# Side-chain changes in a minibinder against a tail assembly chaperone-like protein

The site on this tail assembly chaperone E/41/14-like protein from Pseudomonadota posed a problem of mixed chemistry. A binder had to cover a largely nonpolar helical surface while accommodating the hydroxyl, amide and carboxylate groups in and around it.

Target sequence: METNMDTQNAFQHTLETPIQRGDQTISSITLRKPSVQTLRGLSLGSLVQMDVDSISKLLPRISSPTLTAGEIAALDPADLLALCAGISNFFLTRAQRESLPG

Starting 68-residue minibinder: SLAEMLALQAKILNLLLRIWRRYRAGASKEELAEDKRKLREAIREFKSRFPGNDPGIRKIAKAILKEI

Co-folded model of the target and the binder:
Amino acid sequence: METNMDTQNAFQHTLETPIQRGDQTISSITLRKPSVQTLRGLSLGSLVQMDVDSISKLLPRISSPTLTAGEIAALDPADLLALCAGISNFFLTRAQRESLPG
Amino acid sequence: SLAEMLALQAKILNLLLRIWRRYRAGASKEELAEDKRKLREAIREFKSRFPGNDPGIRKIAKAILKEI
């Protein structure tokens, strides 16, 4: 079950297209729930709209392993979708998260 | 309200992800039909309730639905 009861604080996603770092292969990304401090300098309005540039700036701050700008730019669209869904879920109430599909 | 918009956008994103994952796992068009219907309804609701806002992934949703 990919449902992680810690979606309040973390979101795990298995990549459709693993990321290659030399001899390393990254096949899984964990996102942490951003704090107010983590969001400093980002446009909340743009993040609400799932603006790709804003998402690309947020991802390095909350991903494990930390994604680079180049890696983010090369993400499979389905992987980007999954990470956007994880970010969006962090801003919901518990009741709203529990009503989500899947 | 902003909170309601975010909730509906999250619903759309999670439906898309569910459809894609099931499609890649071998689900048929018939097996996905209900999820697709729910997705189209959610998108229609978003456009109706929040005109002037366009979730950035709506184009991706159309492409996924066309392919599946």
């Amino acid at each position: 079950m990919e449902t992680n009861m810690d979606t309040q604080n973390a979101f795990q996603h298995t990549l459709e297209t693993p990321i290659q770092r030399g001899d390393q292969t990254i096949s899984s990304i964990t996102l942490r729930k951003p704090s107010v401090q983590t969001l400093r300098g980002l446009s909340l309005g743009s993040l609400v709209q799932m603006d790709v540039d804003s998402i690309s700036k947020l991802l390095p701050r909350i991903s494990s392993p930390t994604l680079t700008a180049g890696e983010i730019a090369a993400l499979d669209p389905a992987d980007l979708l999954a990470l956007c869904a994880g970010i969006s879920n962090f801003f919901l109430t518990r009741a709203q998260r529990e009503s989500l599909p899947g | 309200s902003l909170a309601e918009m975010l909730a509906l956008q999250a619903k759309i994103l999670n439906l898309l992800l569910r459809i894609w994952r099931r499609y890649r796992a071998g689900a048929s068009k018939e097996e996905l039909a209900e999820d697709k219907r729910k997705l189209r309804e959610a998108i229609r609701e978003f456009k109706s309730r929040f005109p002037g806002n366009d979730p950035g992934i709506r184009k991706i949703a159309k492409a996924i639905l066309k392919e599946i």

All structures and binding effects described here were computed, and none was measured in a laboratory. In the starting model, binder helix 1 supplied most of the interface, with helix 3 alongside it. Each variant was made from and compared with the parent sequence, meaning the best design up to that point.

## A10I

Checked in silico, A10I looked like an upgrade. In binder helix 1, Ala10 had packed only against target Leu92, whereas Ile10 also reached Ser88 and Asn89. Binder Leu6 gained packing on target Phe91 and Leu92. The added burial probably outweighed the losses, which included the hydrogen bond from binder Asn14 to target Asn89. The mutation was carried forward.

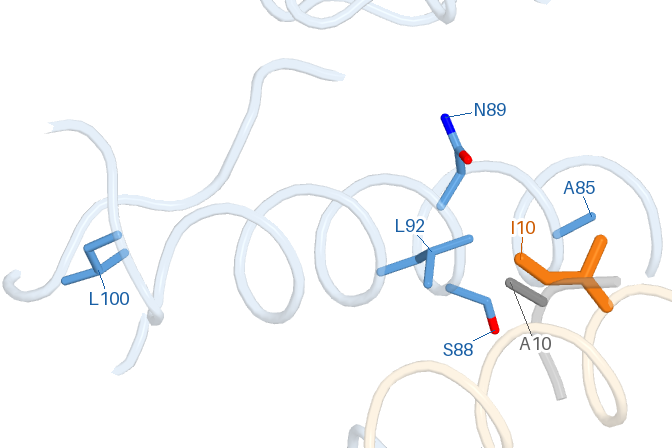
A10I beside target Ser88, Asn89 and Leu92, with the old side chain in gray, the new one in orange and target residues in blue. Throughout, dashed lines are the polar contacts of just the one model drawn; the discussion ignores those that don't recur across predictions.

## L13K + I57N

When L13K + I57N was introduced, predicted binding fell sharply. Binder Leu13 had rested on target Met50, Cys84 and Ala85, while Ile57 in helix 3 had grazed target Gln49. The variant could not be placed reliably on the target. A charge in that nonpolar patch was a plausible cause, although neither mutation was tested alone.

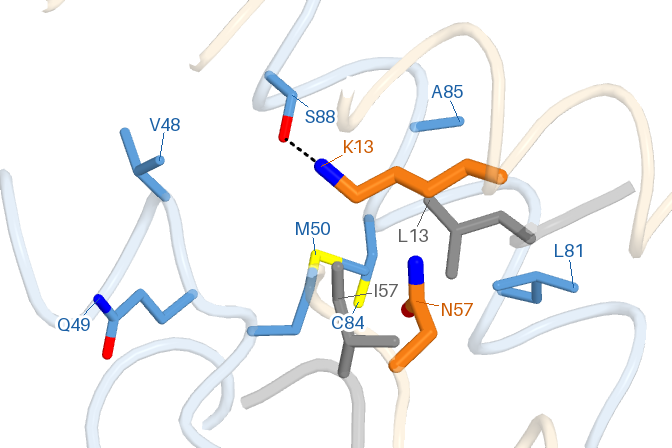
L13K + I57N with target Gln49, Met50, Cys84 and Ala85.

## A7P + I10L

The binder was changed by A7P + I10L, and modelled binding was impaired. Relative to isoleucine, binder Leu10 exchanged target Asn89 for Ala85, and Pro7 made only glancing contacts. Binder Gln9 lost its hydrogen bond to target Ser88. Proline lacks a backbone hydrogen-bond donor and may have distorted helix 1, but the leucine could also have contributed.

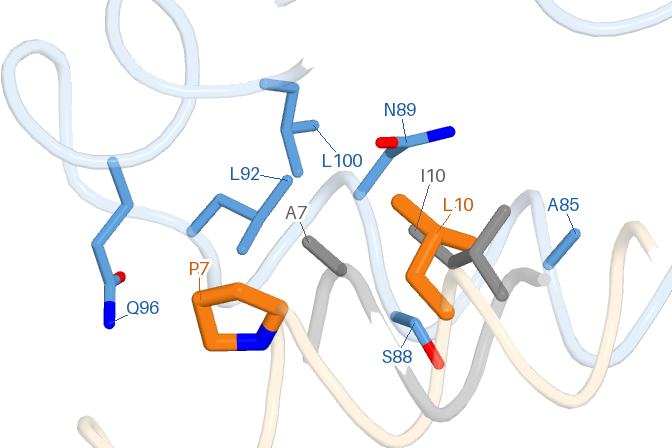
A7P + I10L near target Ala85, Ser88, Asn89, Leu92 and Gln96.

## L13F + G52E

With L13F + G52E, computed binding deteriorated relative to the parent sequence. Binder Phe13 kept the leucine's contacts and added target Leu81, and loop residue 52 retained its backbone hydrogen bond to target Gln49. However, binder Trp20 and Asn53 lost their hydrogen bonds to target Asp76 and Gln49, respectively, suggesting a shift in how the binder sat.

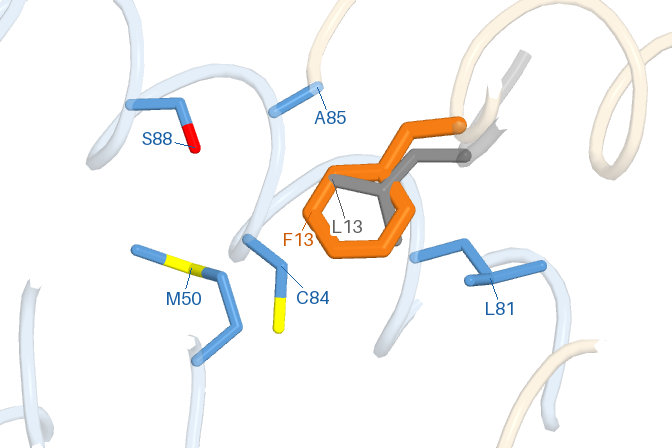
L13F among target Met50, Leu81, Cys84 and Ala85.

## L2Y

L2Y weakened predicted binding. Near the start of helix 1, binder Leu2 had lain against target Ala95, while the tyrosine lay against target Val48 instead. The backbone hydrogen bond from binder Gly52 to target Gln49 also disappeared. The ring's new contact apparently did not repay these losses.

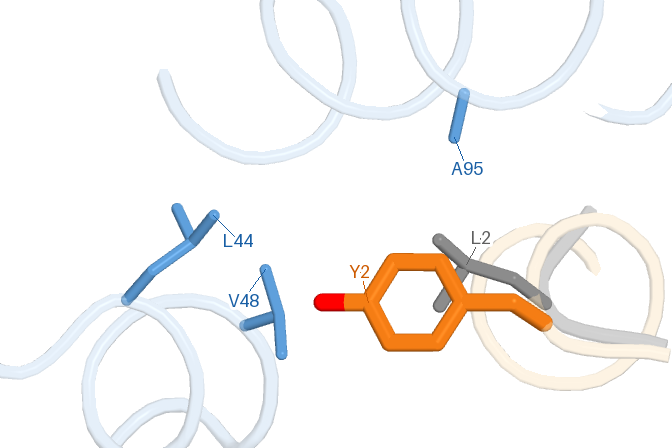
L2Y with target Leu44, Val48 and Ala95.

## I60L

The predicted affinity conferred by I60L exceeded that of the parent sequence. In helix 3, binder Ile60 had packed against target Val52 and Leu81, whereas Leu60 only brushed target Met50 and Leu80. The contacts did not explain the gain, though leucine's greater preference for helices may have helped. I60L joined A10I in the parent sequence.

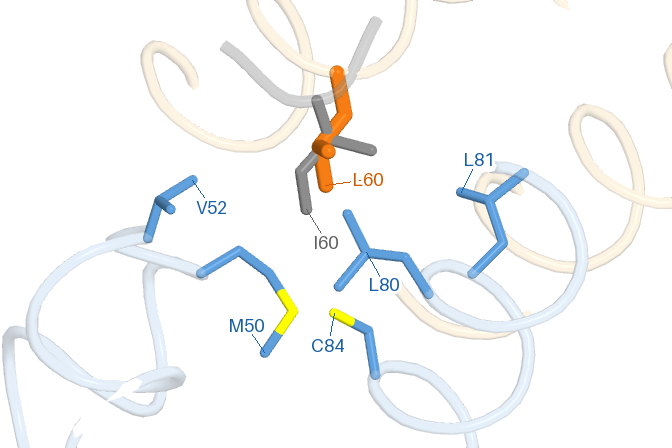
I60L near target Met50, Val52, Leu80 and Leu81.

## R21M

In silico, R21M looked like a major downgrade. Binder Arg21 in helix 1 had formed a salt bridge with Glu16 in a target loop. Methionine still touched that glutamate but could not pair with its charge, which suggested that the position needed electrostatic complementarity more than simple contact.

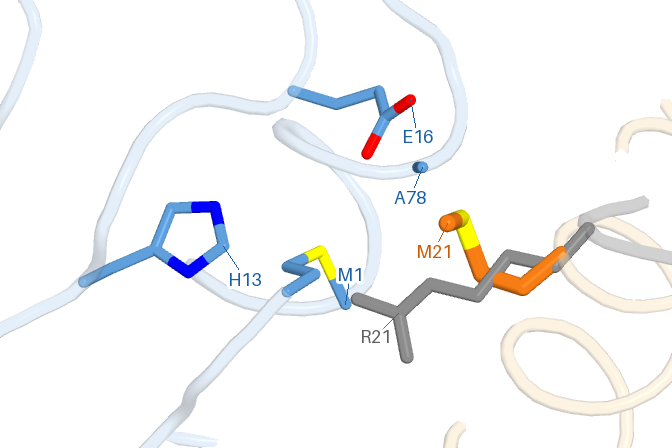
R21M beside target His13, Glu16 and Ala78.

## N14I + G56A

Making N14I + G56A sent predicted binding steeply down. Binder Asn14 had lightly touched target Ala85, and Gly56 in helix 3 had skimmed target Gln49 and Met50. No dependable model of the complex emerged. Lost polarity at position 14 and crowding at position 56 were both possible causes.

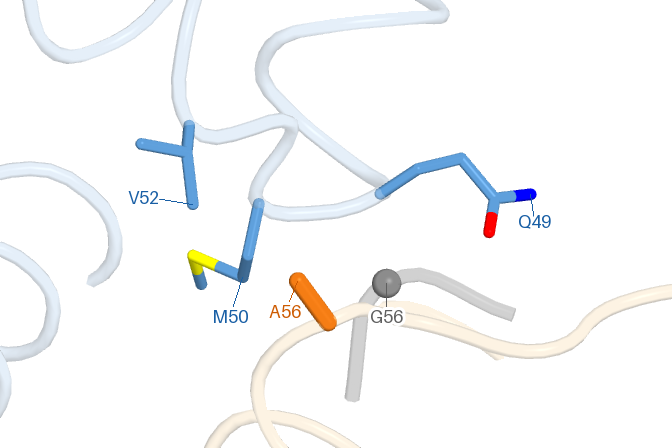
G56A next to target Gln49, Met50 and Val52.

## A3G + I10Y

The binder received A3G + I10Y, and severe impairment of modelled binding followed. Binder Ala3 had contacted target Ala95, and Ile10 had fitted against target Ser88, Asn89 and Leu92. The variant's placement was too uncertain to assign contacts. Glycine may have loosened helix 1, or tyrosine may have been too large for the space.

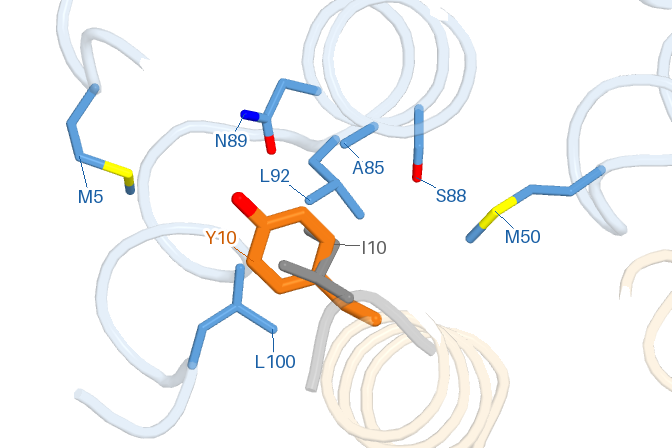
I10Y with target Ala85, Ser88, Asn89 and Leu92.

## L6F + L13W

With L6F + L13W, predicted binding deteriorated greatly. Binder Leu6 had packed against target Phe91 and Leu92, and Leu13 against target Cys84 and Ala85. The variant had no well-defined bound position. Aromatic rings on this face of helix 1 may have prevented close approach despite being hydrophobic.

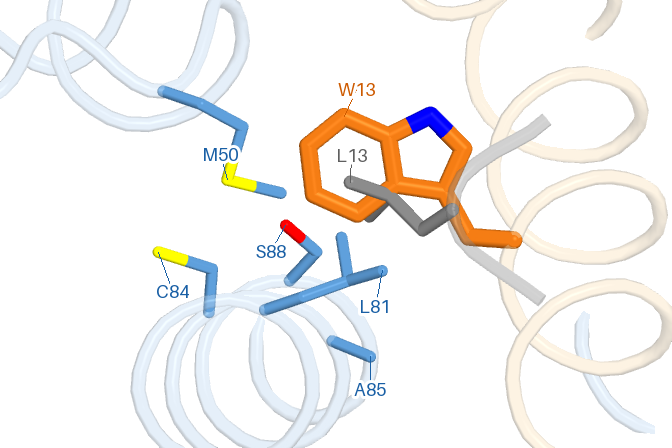
L13W among target Met50, Leu81, Cys84 and Ala85.

## A7Y + L13F

A7Y + L13F greatly weakened computed binding. Binder Ala7 had grazed target Leu92, but Tyr7 found no stable partner. Binder Phe13 added target Met50 and Leu81 to the leucine's contacts, while Gln9 lost its hydrogen bond to target Ser88. Both Phe13 variants thus gained packing and lost hydrogen bonding elsewhere, consistent with an oversized side chain, although each carried a second mutation.

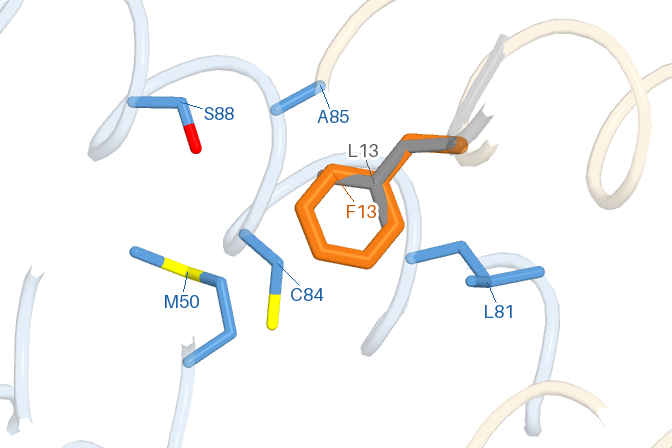
L13F with target Met50, Leu81, Cys84, Ala85 and Ser88.

## A63M + I68V

The modelled affinity of A63M + I68V surpassed that of the parent sequence. Binder Ala63 in helix 3 had made no lasting contact, whereas the longer Met63 reached target Pro77 and Leu80, and binder Ile64 gave up its contact with that proline. The binder's terminal residue 68 had no stable partner in either form. New nonpolar packing by methionine was the likelier explanation, but it was not isolated. Both mutations were carried forward.

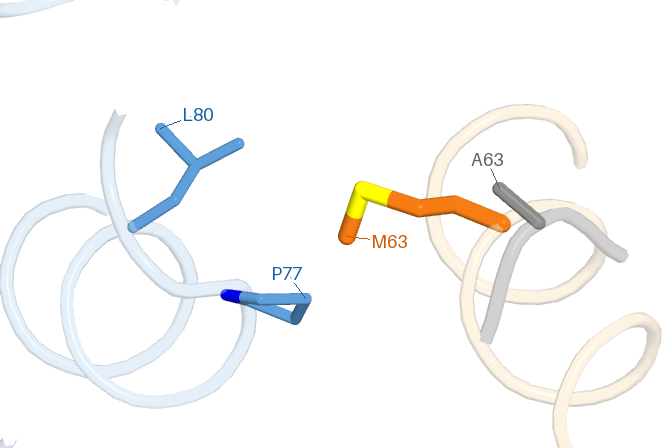
A63M beside target Pro77 and Leu80.

## Q9V + L17V

Evaluated computationally, Q9V + L17V appeared to be a large downgrade. Binder Gln9 had hydrogen-bonded to target Ser88 and the Val48 backbone while lying against Met50. Valine, short and nonpolar, only skimmed these residues. At binder position 17, packing moved from target Ala78 to Leu81. The missing hydrogen bonds offered a reasonable explanation, though a cost from Val17 could not be excluded.

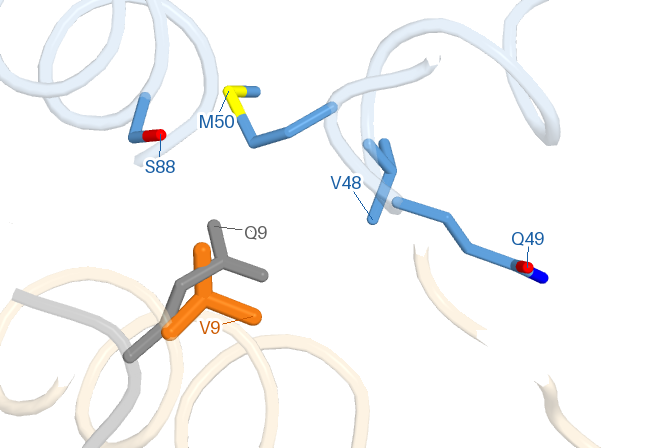
Q9V near target Val48, Met50 and Ser88.

## N14V + G56R

When N14V + G56R was made, predicted binding dropped markedly. Binder Val14 lost the asparagine's light contact with target Ala85, while Arg56 formed a new salt bridge with target Asp51. Elsewhere, binder Trp20 lost its hydrogen bond to target Asp76, and binder Met63 left target Leu80. The new ion pair apparently could not compensate. Both variants that replaced Asn14 and Gly56 fared much worse, leaving open which position mattered.

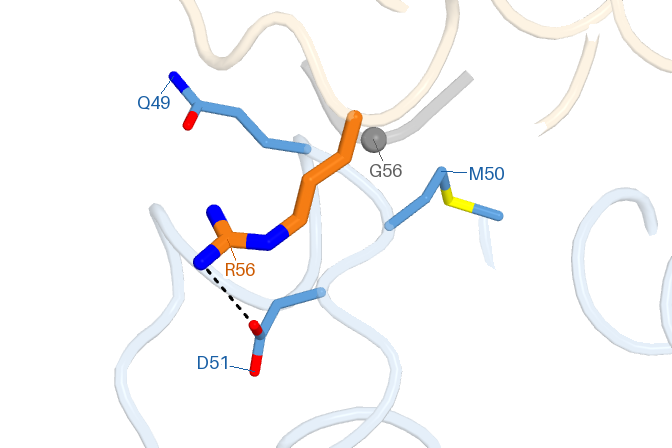
G56R with target Gln49, Met50 and Asp51.

## A3K

The binder was altered by A3K, with essentially no net effect on predicted binding. Binder Ala3 had brushed target Leu92, Ala95 and Gln96. Lysine packed against them and hydrogen-bonded to target Ser99. At this edge of the interface, the cost of ordering and desolvating a flexible, charged side chain may have cancelled the gain. Ala3 was retained.

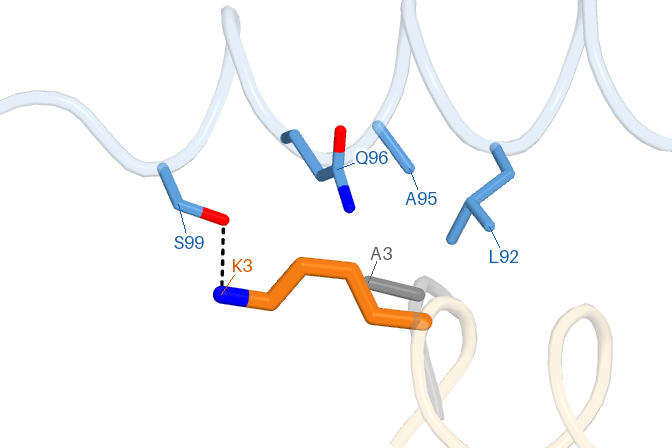
A3K beside target Leu92, Ala95, Gln96 and Ser99.

## Q9Y

With Q9Y, computed binding fell far below that of the parent sequence. Binder Tyr9 preserved the packing on target Met50 but made neither of the glutamine's hydrogen bonds, and neighbouring Ile10 lost contact with target Asn89. Together with the Val9 variant, this single mutation suggested that the glutamine amide supplied something that packing could not replace.

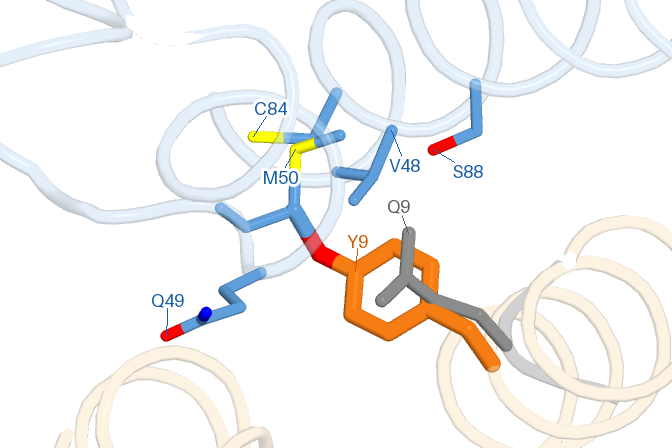
Q9Y among target Val48, Met50 and Ser88.

## I10L

I10L on its own weakened modelled binding. Binder Leu10 kept target Ser88, Asn89 and Leu92 and even added Ala85, while binder Asn53 lost packing on target Gln49. The local contacts did not explain the decline. Isoleucine, which branches closer to the backbone, may simply have matched this surface better.

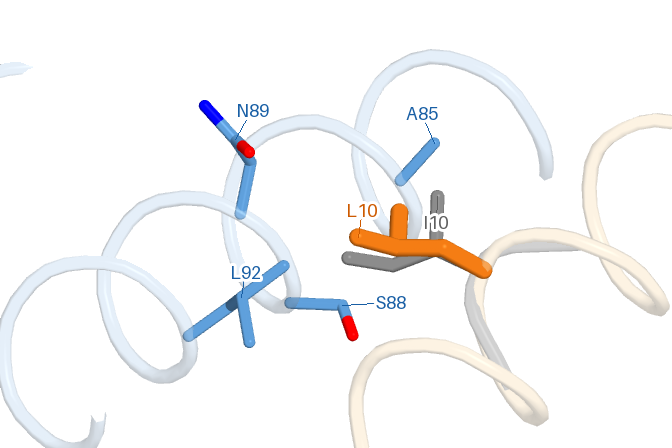
I10L with target Ala85, Ser88, Asn89 and Leu92.

## L17Y + I64Y

The expected affinity of L17Y + I64Y trailed that of the parent sequence by a wide margin. Binder Tyr17 kept target Ala78, added His13 and Ala82, and hydrogen-bonded to target Glu16. Binder Tyr64 reached target Pro77 as well as Leu81. However, binder Leu2, Ile10 and Met63 lost target Ala95, Leu92 and Leu80, respectively. The rings may have won local contacts by disturbing the fit along the rest of the interface.

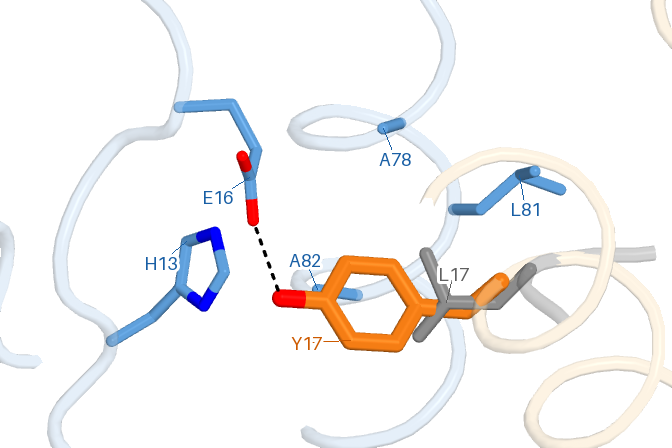
L17Y near target His13, Glu16, Ala78 and Ala82.

## L17I + N53K

Checked in silico, L17I + N53K looked like an improvement. Binder residue 17 shifted its packing from target Ala78 to Leu81 and Ala82, and binder Met63 also gained Leu81. In helix 3, Lys53 still lay against target Gln49 but lacked the asparagine's hydrogen bond. Closer packing around target Leu81 may have driven the gain, although the two contributions were not separated. Both mutations were kept.

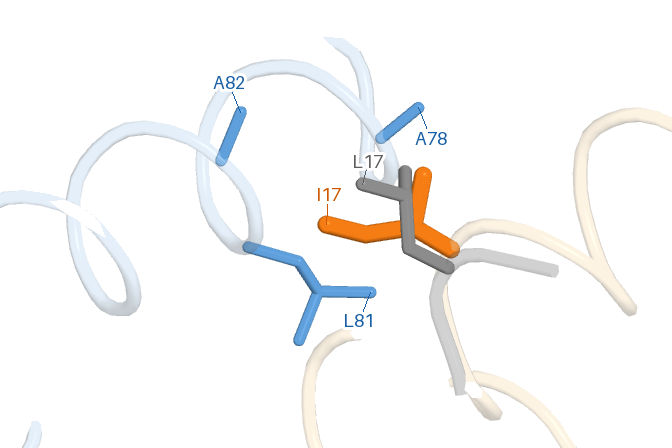
L17I beside target Ala78, Leu81 and Ala82.

## The final design

The best design carried A10I + L17I + N53K + I60L + A63M + I68V. It was predicted to bind far better than the starting design, and its interface was modelled with confidence.

Final sequence: SLAEMLALQIKILNLLIRIWRRYRAGASKEELAEDKRKLREAIREFKSRFPGKDPGIRKLAKMILKEV

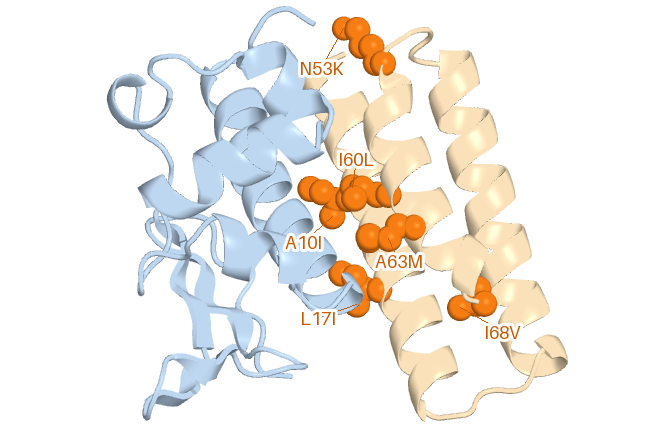
The final complex, with the target in pale blue, the binder in pale orange and side chains that differ from the start as orange spheres.

## What the target wants from a binder

The predictions favored medium-sized aliphatic side chains along binder helix 1. Leu2 covered target Ala95, Leu6 covered target Phe91 and Leu92, and Leu13 covered target Cys84 and Ala85. At binder position 10, isoleucine outperformed both alanine and leucine against target Ser88, Asn89 and Leu92. Binder Leu16, Ile17, Leu60, Met63 and Ile64 converged on target Leu81 in the final model, with the methionine extending to target Pro77 and Leu80.

The predictions also favored specific polar partners around this core. Single mutations supported glutamine at binder position 9, for target Ser88 and the Val48 backbone, and arginine at position 21, for target Glu16. Binder Trp20, which was never mutated, hydrogen-bonded to target Asp76 and packed against Pro77 and Ala78. Binder position 3 accepted either alanine or lysine.

The predictions disfavored replacing binder Gln9 or Arg21 with side chains that only packed, and placing tyrosine at position 2. On the less direct evidence of paired mutations, they also disfavored aromatic rings at binder positions 6, 7, 10, 13, 17 and 64, a charge at 13, proline or glycine early in helix 1, and joint replacement of Asn14 and Gly56. Added contacts alone were a poor guide, since several larger side chains touched more of the target while established interactions elsewhere were lost.